Side-chain swaps in an antibody Fv directed at an Anaerolineae coiled-coil protein

The target is a coiled coil domain-containing protein from Anaerolineae, or possibly one domain of it. Its site spans two helical stretches that mix charged, polar and hydrophobic side chains.

Target sequence: MTEKEQYQSTVKAHLADWQAQIGQLKARLDKPTTTANTDYEQHFKELTRSLEEIQRKLQQLQRASEIGWEGLKLELDKALIAWRSNFEQIQAEILKTDEPV

Starting Fv: VH: EVQLQESGPSLVKPSQTLSLTCSVTGDSITSRSWSWIRKFPGNKLEYMGYINYSGSTNYHPSLKSRISITRDTSKNQYYLQLNSVTTEDTATYYCASFNPDVWGAGTTVTVSS VL: DIVLTQSPATLSVTPGDSVSLSCRASQSVSPFLHWYQQKSHESPRLLIKYAETLASGIPSRFSGSGSGTDFTLSINSVETEDFGMYFCQQDYALPFTFGGGTKLEIK

Predicted starting complex, target first:
């Protein structure tokens, strides 16, 4: 496997795991609340959309030359870090509201 | 809270198959990917492989001929099978999440005649 | 396979000292470099994720830095509970790999 192919395979594995974690977190909030449900549902839509955008960039990287893919990789790295940071912040806020006092 | 616990034999004879179970509580095993990791004497860690949320697997290339990771979703368990063990397979075996950010307590397996 | 080389292998310090542990990768692994602590008879514990993000519940005396191939875990004012093994780990490329570890021990 080339370095590009290794990177693609690993990013796909991370994205699949992250998609499952979104689903799990949504299921955790599957209780009737009015304002809280609306706020988190928009966050999940944004997380899902940015994952789909990362997937599209990954497909674009597959078509890039072995020399030309580094710029796309750097862009993907930044997007992956940003996505994970945003997800973890949202997750932490949700778990904070669920903690017993 | 997600919790993982390994179970299985502490002693296995050379050439036999090592079989371990990871029991997962607090989360469905289909909601994320799960891994097996081992620590050798001398503190060397090896990521052995994982099973993803859909049941597909990926294995360390040096183990690919001997390793199998499977699951039983009705029991919320996943399994390690390592065939044809030698004394070099003596290690503490951990089940863990994919990353791995959640770890089991570990189970020590000695391969000796 | 991506090799993670940790140095030093052993670091002997007095509580209150500040220390830095090195992890060098055989190729760039940014941002997928993580740090774990393992004390005797315990499972590994995540300290730092993505090179510099402190994991939940980890004291602020721990910090991470670095990018590309060179990464550092820093402990400001080591406490007695900090002695043990420290591992870096990459999940940038399969197979995922760990460094050989640094043992932090009392002088």
């Amino acid at each position: 496997m080339t370095e590009k192919e290794q990177y693609q395979s690993t990013v796909k594995a991370h994205l699949a795991d992250w998609q499952a974690q979104i689903g799990q977190l949504k299921a955790r909030l599957d209780k009737p609340t009015t304002t809280a449900n609306t706020d988190y549902e928009q966050h999940f839509k944004e997380l899902t959309r940015s994952l789909e955008e990362i997937q599209r960039k990954l497909q674009q990287l597959q078509r890039a030359s072995e020399i030309g893919w580094e710029g796309l990789k750097l862009e993907l790295d930044k997007a992956l870090i940003a996505w994970r940071s945003n997800f973890e912040q949202i997750q932490a806020e949700i778990l904070k509201t669920d903690e017993p006092v | 809270e997600v919790q993982l616990q390994e179970s299985g034999p502490s002693l296995v004879k050379p050439s036999q198959t090592l079989s371990l179970t990871c029991s997962v509580t607090g989360d469905s095993i289909t909601s994320r990917s799960w891994s097996w990791i081992r620590k050798f004497p001398g503190n060397k860690l090896e990521y052995m492989g994982y099973i993803n949320y859909s049941g597909s697997t990926n294995y360390h290339p040096s183990l690919k001929s001997r390793i199998s990771i499977t699951r039983d979703t009705s029991k919320n368990q996943y399994y390690l099978q390592l065939n044809s063990v030698t004394t070099e397979d003596t290690a503490t075996y951990y089940c863990a999440s994919f990353n791995p950010d959640v770890w089991g307590a570990g189970t020590t397996v000695t391969v000796s005649s | 396979d991506i090799v993670l080389t940790q140095s030093p292998a052993t670091l002997s310090v007095t509580p209150g000292d500040s220390v830095s542990l090195s992890c060098r990768a055989s190729q760039s692994v940014s941002p997928f470099l993580h740090w774990y602590q393992q004390k005797s008879h315990e499972s590994p514990r995540l300290l730092i994720k993505y090179a510099e993000t402190l994991a939940s519940g980890i004291p602020s005396r721990f910090s991470g830095s670095g990018s590309g191939t060179d990464f550092t875990l820093s402990i400001n004012s080591v406490e007695t509970e900090d002695f043990g093994m420290y591992f870096c780990q990459q999940d940038y490329a399969l197979p995922f790999t760990f460094g050989g570890g640094t043992k932090l021990e009392i002088k």

Numbering is sequential along each chain, and binder positions are labelled heavy or light. Initially, the heavy chain meets the target between Ala13 and Gln24, while the light chain reaches target Tyr7, Thr10 and His14 and the stretch from Lys73 to Glu88. All structures are computed, so every binding effect is a prediction rather than a measurement.

1. With heavy Ser31Gly, predicted association with the target improves greatly over the start. The CDR-H1 serine rests against target Gln24, whereas glycine forms a backbone-to-backbone hydrogen bond with target Gln21, and heavy Ser33 settles against target Asp17. Removing the side chain probably lets the loop approach the helix more closely. This variant becomes the running best.

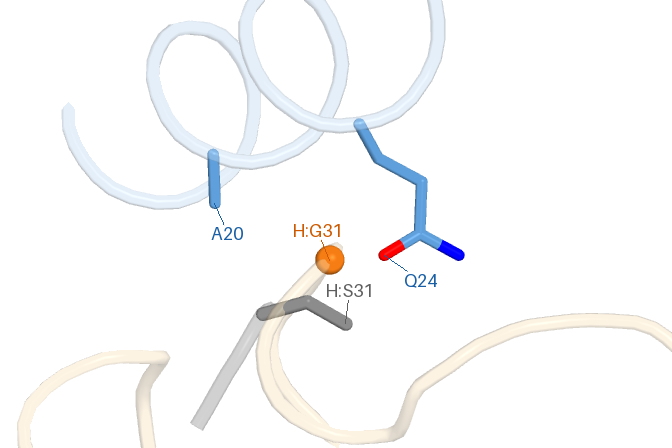
Heavy Ser31Gly, with the old side chain in gray, the new residue in orange and target Ala20 and Gln24 in blue. Dashes in these pictures mark polar contacts in a single prediction; the description keeps to bonds found in a majority of the models.

2. Introduced together, light Pro31Ile + Tyr92Phe lower the expected affinity. Isoleucine keeps proline's contacts with target Asp77 and Ile81. Phenylalanine, lacking the hydroxyl, stays on target Tyr7 and Thr10 but exchanges Lys73 for Gln6. The binder also shifts position, and neither swap can be blamed individually.

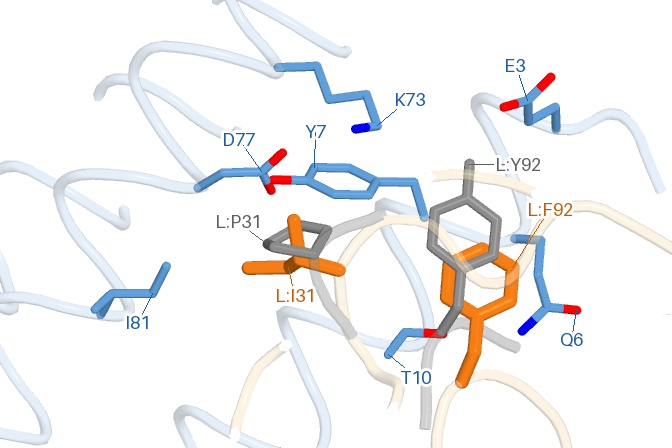
Light Pro31Ile + Tyr92Phe with target Gln6, Tyr7, Thr10, Lys73, Asp77 and Ile81.

3. In the light Ala93Gly variant, modelled recognition is essentially intact. The CDR-L3 alanine lies against target Gln6, while glycine only grazes Gln6 and Thr10, suggesting that the methyl group contributes little. The running best is unchanged.

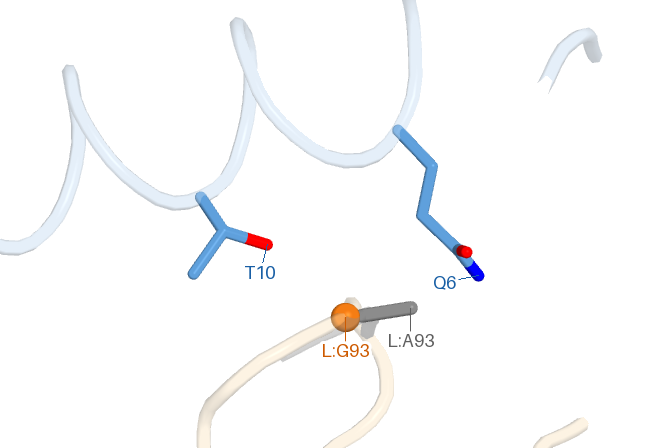
Light Ala93Gly beside target Gln6 and Thr10.

4. Once heavy Asp27Gln + Gly31Arg is introduced, the Fv is predicted to bind far more weakly. Glutamine keeps the hydrogen bond to target Gln24 but loses aspartate's salt bridge with Arg28. Arginine lies against target Gly23 and Gln24, without glycine's backbone bond to Gln21. Either loss could matter, and a new salt bridge from heavy Arg32 to target Asp17 does not compensate.

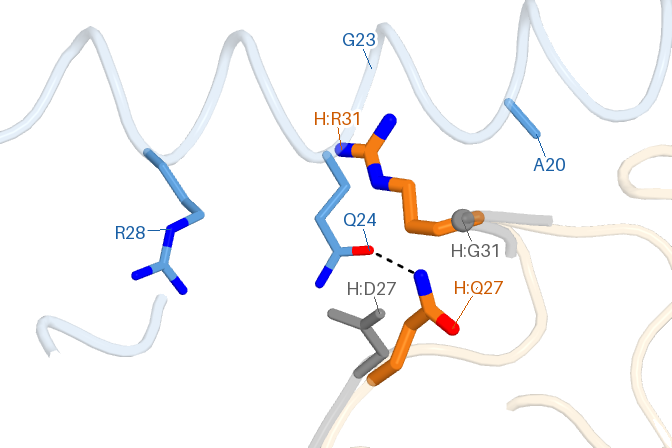
Heavy Asp27Gln + Gly31Arg with target Ala20, Gly23, Gln24 and Arg28.

5. With light Tyr50Trp, the computed association seems to hold. The larger CDR-L2 ring retains target Ile81 and extends to Arg84, but the added surface brings no evident benefit, and tyrosine stays.

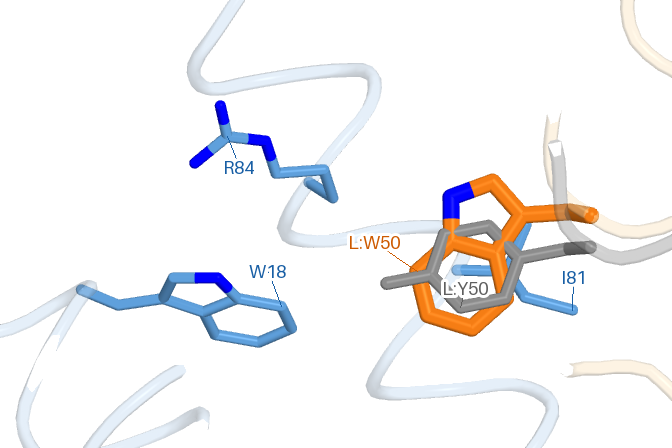
Light Tyr50Trp near target Trp18, Ile81 and Arg84.

6. Introduced into the binder, light Tyr50Glu roughly conserves predicted affinity. Glutamate gives up target Ile81 for a salt bridge with Arg84, and light Phe32 gains contact with target Asp77. Charge pairing may offset the lost hydrophobic contact. The swap is not retained.

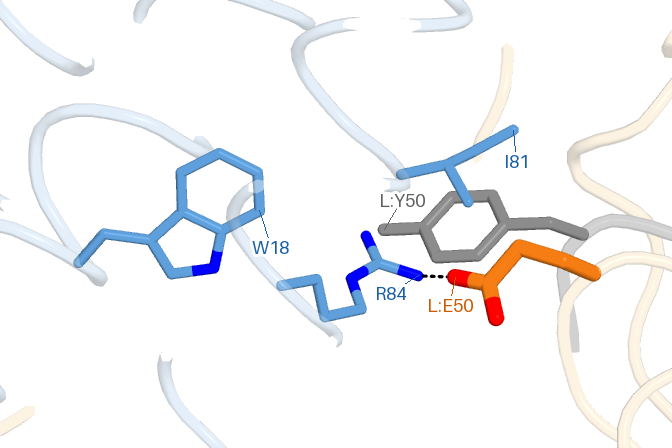
Light Tyr50Glu near target Trp18, Ile81 and Arg84.

7. In the heavy Gly31Asn variant, predicted recognition is much poorer. Asparagine merely brushes target Ala20 and Gln24, the backbone bond to Gln21 disappears, and heavy Asp27 no longer rests against target Gln24. Serine, arginine and asparagine all lack that backbone bond, which suggests that it depends on glycine's small size or conformational freedom.

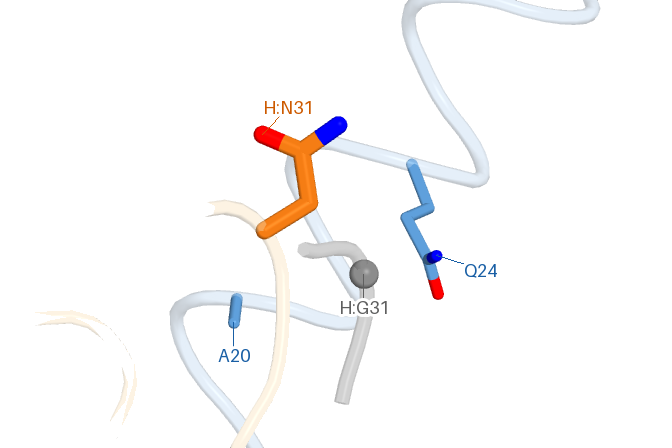
Heavy Gly31Asn beside target Ala20 and Gln24.

8. Once light Ser56Pro is introduced, modelled binding is neither tighter nor weaker. Neither residue engages the target consistently, which may explain why a more rigid backbone makes little difference here. Serine stays.

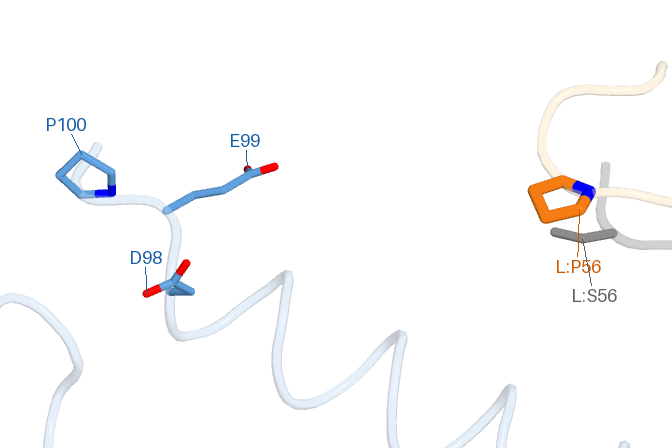
Light Ser56Pro with target Asp98, Glu99 and Pro100.

9. With heavy Arg32Leu, predicted association deteriorates sharply. Arginine lies against target Gln21, near the similarly charged Arg84. Leucine removes that possible repulsion and touches target Ala20, Gln21 and Gln24, yet heavy Ser33 loses both its packing and its backbone hydrogen bond with target Asp17. Arginine may help hold the loop in a suitable shape.

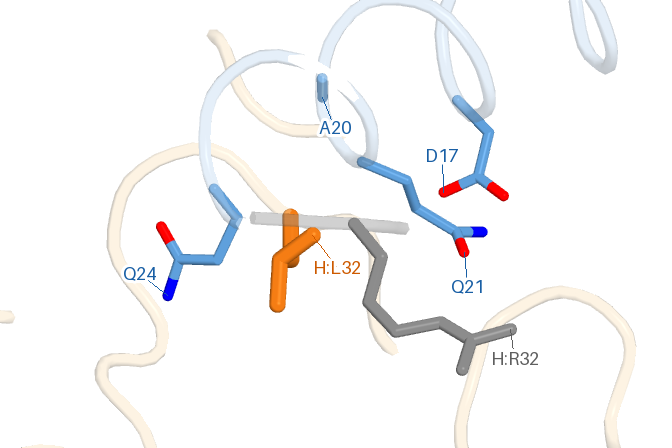
Heavy Arg32Leu with target Asp17, Ala20, Gln21 and Gln24.

10. Placed in CDR-H1, heavy Thr30Gly compromises the expected affinity. Threonine only skims target Ala20, and glycine makes no lasting contact. So small a change hardly explains the result, although glycine may loosen the loop.

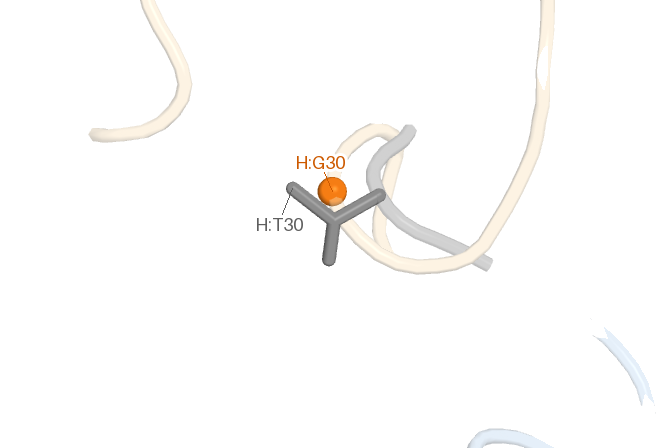
Heavy Thr30Gly, with no target residue near enough to be drawn.

11. In the heavy Gly26Tyr + Phe98Asn variant, computed recognition is poorer. Tyrosine, like glycine, scarcely reaches target Arg28, while asparagine abandons the patch of target Ala13, His14 and Asp17 covered by the CDR-H3 ring. The binder moves, losing hydrogen bonds to target Gln24 and Asp17. Removal of the ring is the likelier cause, but the swaps are not tested separately.

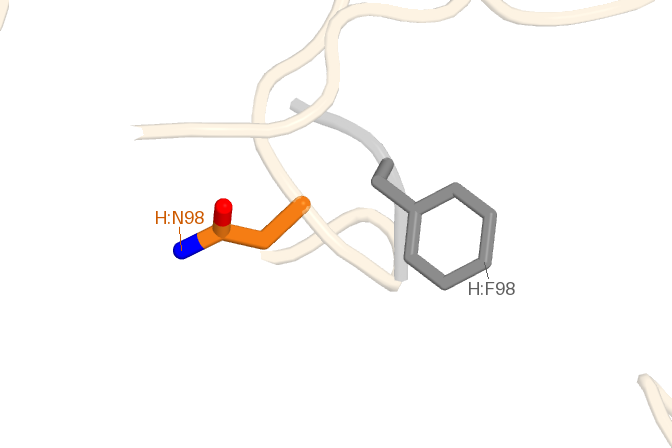
Heavy Phe98Asn, with the old binder laid onto the new pose and no target residue near enough to be drawn.

12. Once light Phe32Met + Phe96Tyr is introduced, the Fv is expected to be a weaker binder. Methionine meets target Thr10 and His14 instead of Leu80, and tyrosine loses its predecessor's contact with target Thr10. Either lost aromatic contact could account for the decline.

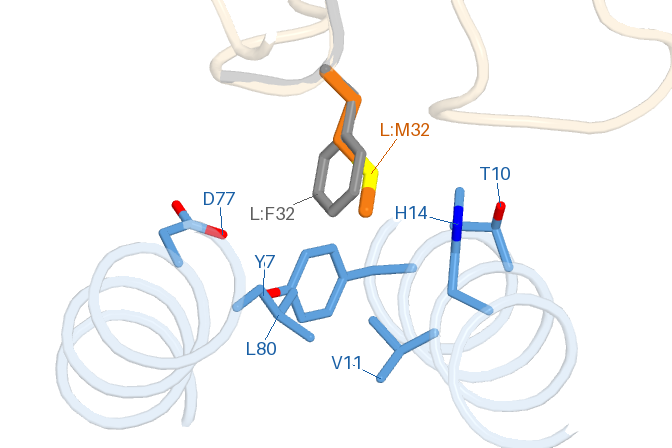
Light Phe32Met with target Thr10, His14, Asp77 and Leu80.

13. With light Tyr92Arg, the modelled association appears to hold. Arginine keeps contact with target Tyr7, although it loses the backbone hydrogen bond to Thr10 and brings a positive charge near Lys73. Its long aliphatic stem may stand in for the ring. The running best keeps tyrosine.

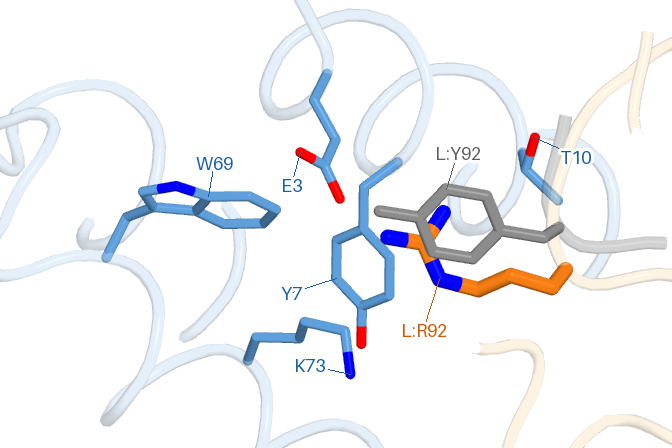
Light Tyr92Arg with target Glu3, Tyr7, Thr10, Trp69 and Lys73.

14. Introduced together, heavy Asn99Asp + light Ala93Val improve predicted affinity, and both enter the running best. Valine offers a larger nonpolar group to target Gln6, which alanine already touches, and light Phe32 gains target Asp77. The asparagine has no stable target partner, while the aspartate sits near target Asp17, where repulsion would be expected. These contacts do not clearly explain the gain, which belongs to the pair.

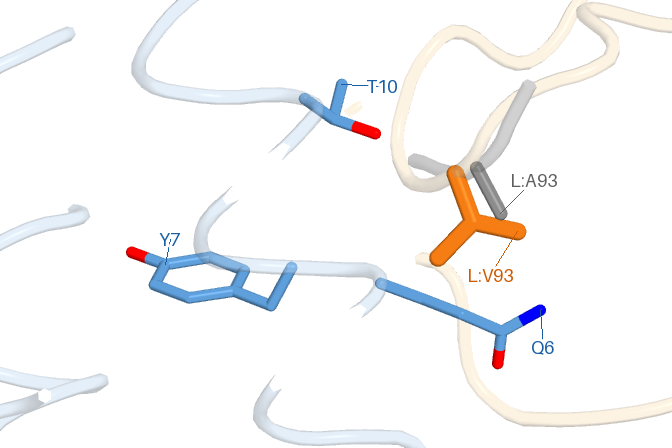
Light Ala93Val beside target Gln6, Tyr7 and Thr10.

15. In the heavy Arg32Lys variant, modelled recognition is far poorer. Lysine preserves the charge and the contact with target Gln21, so the contacts leave the drop unexplained. Together with the leucine result, it suggests a need for arginine's flat, hydrogen-bonding guanidinium group.

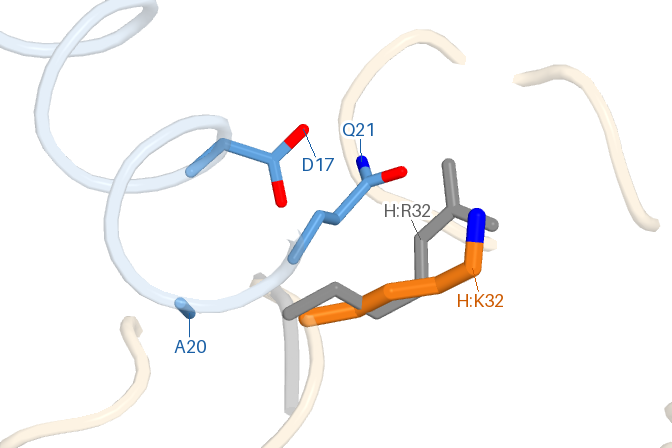
Heavy Arg32Lys with target Asp17, Ala20 and Gln21.

16. Once light Pro31Leu is introduced, the Fv is predicted to bind more tightly and becomes the running best. Leucine keeps target Ile81 but leaves Asp77, which now accepts a hydrogen bond from light Ser30. Light Phe32 also reaches target Ile81, heavy Arg32 forms a salt bridge with target Asp17, and heavy Asp99 no longer sits near that acid. Hydrogen bonds from light Ser30 to target Lys73 and light Asp91 to target His14 are lost, though Asp91 keeps its backbone bond. Leucine may let CDR-L1 settle more favorably; isoleucine, tried only in a pair, offers no clean comparison.

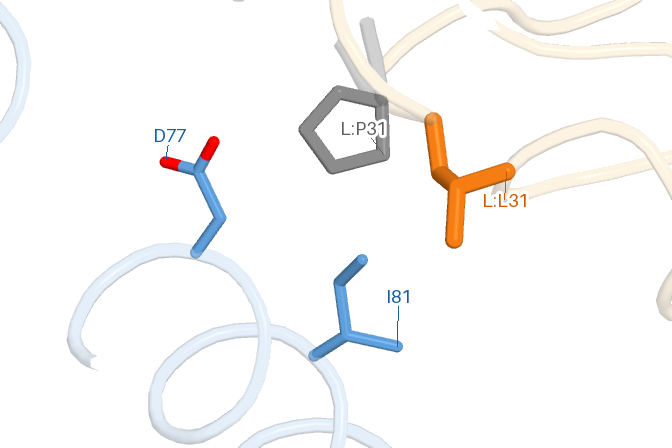
Light Pro31Leu beside target Asp77 and Ile81.

17. With light Asp91Leu, predicted association stays about level. Both residues lie against target His14 and bond to it through the backbone, which probably explains the tolerance. Elsewhere, light Leu94 gains a backbone hydrogen bond to target Gln6, while heavy Arg32 loses its salt bridge. Aspartate is kept.

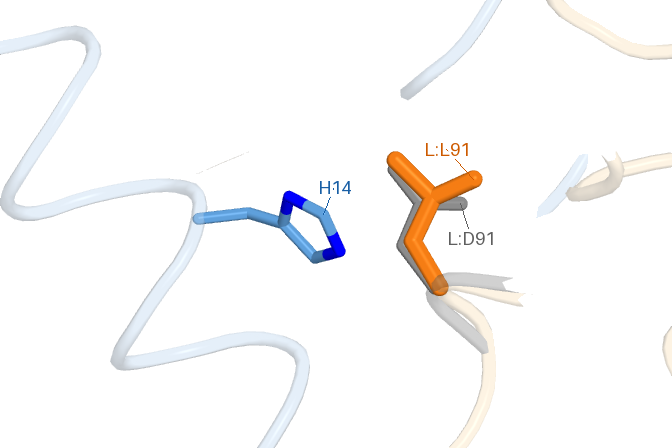
Light Asp91Leu beside target His14.

18. Introduced into the binder, heavy Arg32Pro severely compromises computed affinity. Arginine's salt bridge with target Asp17 and contact with Gln21 give way to a glancing touch on Asp17. The binder shifts, heavy Gly31 loses its backbone bond, and heavy Asp27 and Ser33 lose packing. Besides removing the guanidinium group, proline probably distorts the loop.

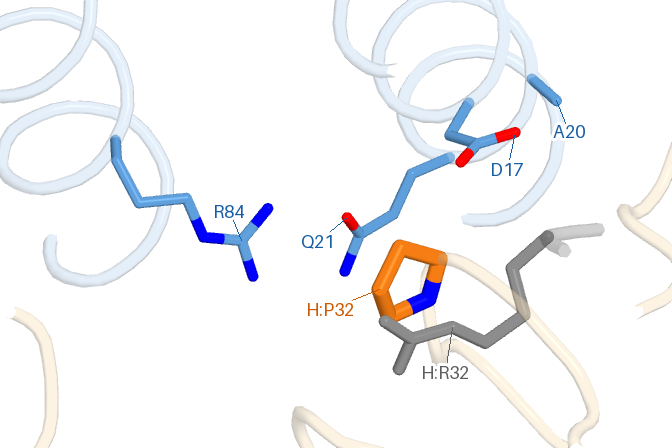
Heavy Arg32Pro with target Asp17, Ala20, Gln21 and Arg84.

The best design of the series comes from trial 16. It carries heavy Ser31Gly + Asn99Asp and light Pro31Leu + Ala93Val, has a confidently modelled interface, and is predicted to bind far better than the start.

Final sequence: VH: EVQLQESGPSLVKPSQTLSLTCSVTGDSITGRSWSWIRKFPGNKLEYMGYINYSGSTNYHPSLKSRISITRDTSKNQYYLQLNSVTTEDTATYYCASFDPDVWGAGTTVTVSS VL: DIVLTQSPATLSVTPGDSVSLSCRASQSVSLFLHWYQQKSHESPRLLIKYAETLASGIPSRFSGSGSGTDFTLSINSVETEDFGMYFCQQDYVLPFTFGGGTKLEIK

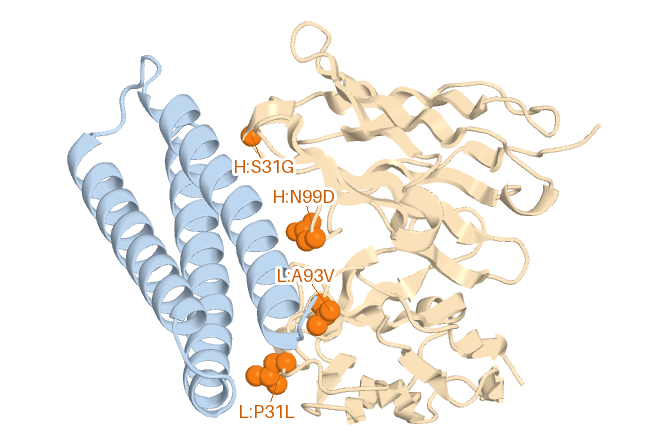
The whole final complex, with the target in pale blue, the binder in pale orange and side chains that differ from the start as orange spheres.

Above all, the predictions favor a closely fitted CDR-H1: glycine at heavy 31 for the backbone bond to target Gln21, and arginine at heavy 32 against target Asp17 and Gln21. With less certainty, since the evidence comes from paired swaps, they favor an acid at heavy 27 facing target Arg28, and phenylalanines at heavy 98, light 32 and light 96, over target His14, Leu80 and Thr10 respectively. Leucine is preferred to proline at light 31 beside target Ile81, and heavy Asp99 and light Val93 are favored together. Light 50, 56, 91 and 92 accept quite different side chains without gain. The changes to avoid, on these predictions, are adding a side chain at heavy 31, placing glycine at heavy 30, and replacing heavy Arg32, even with lysine.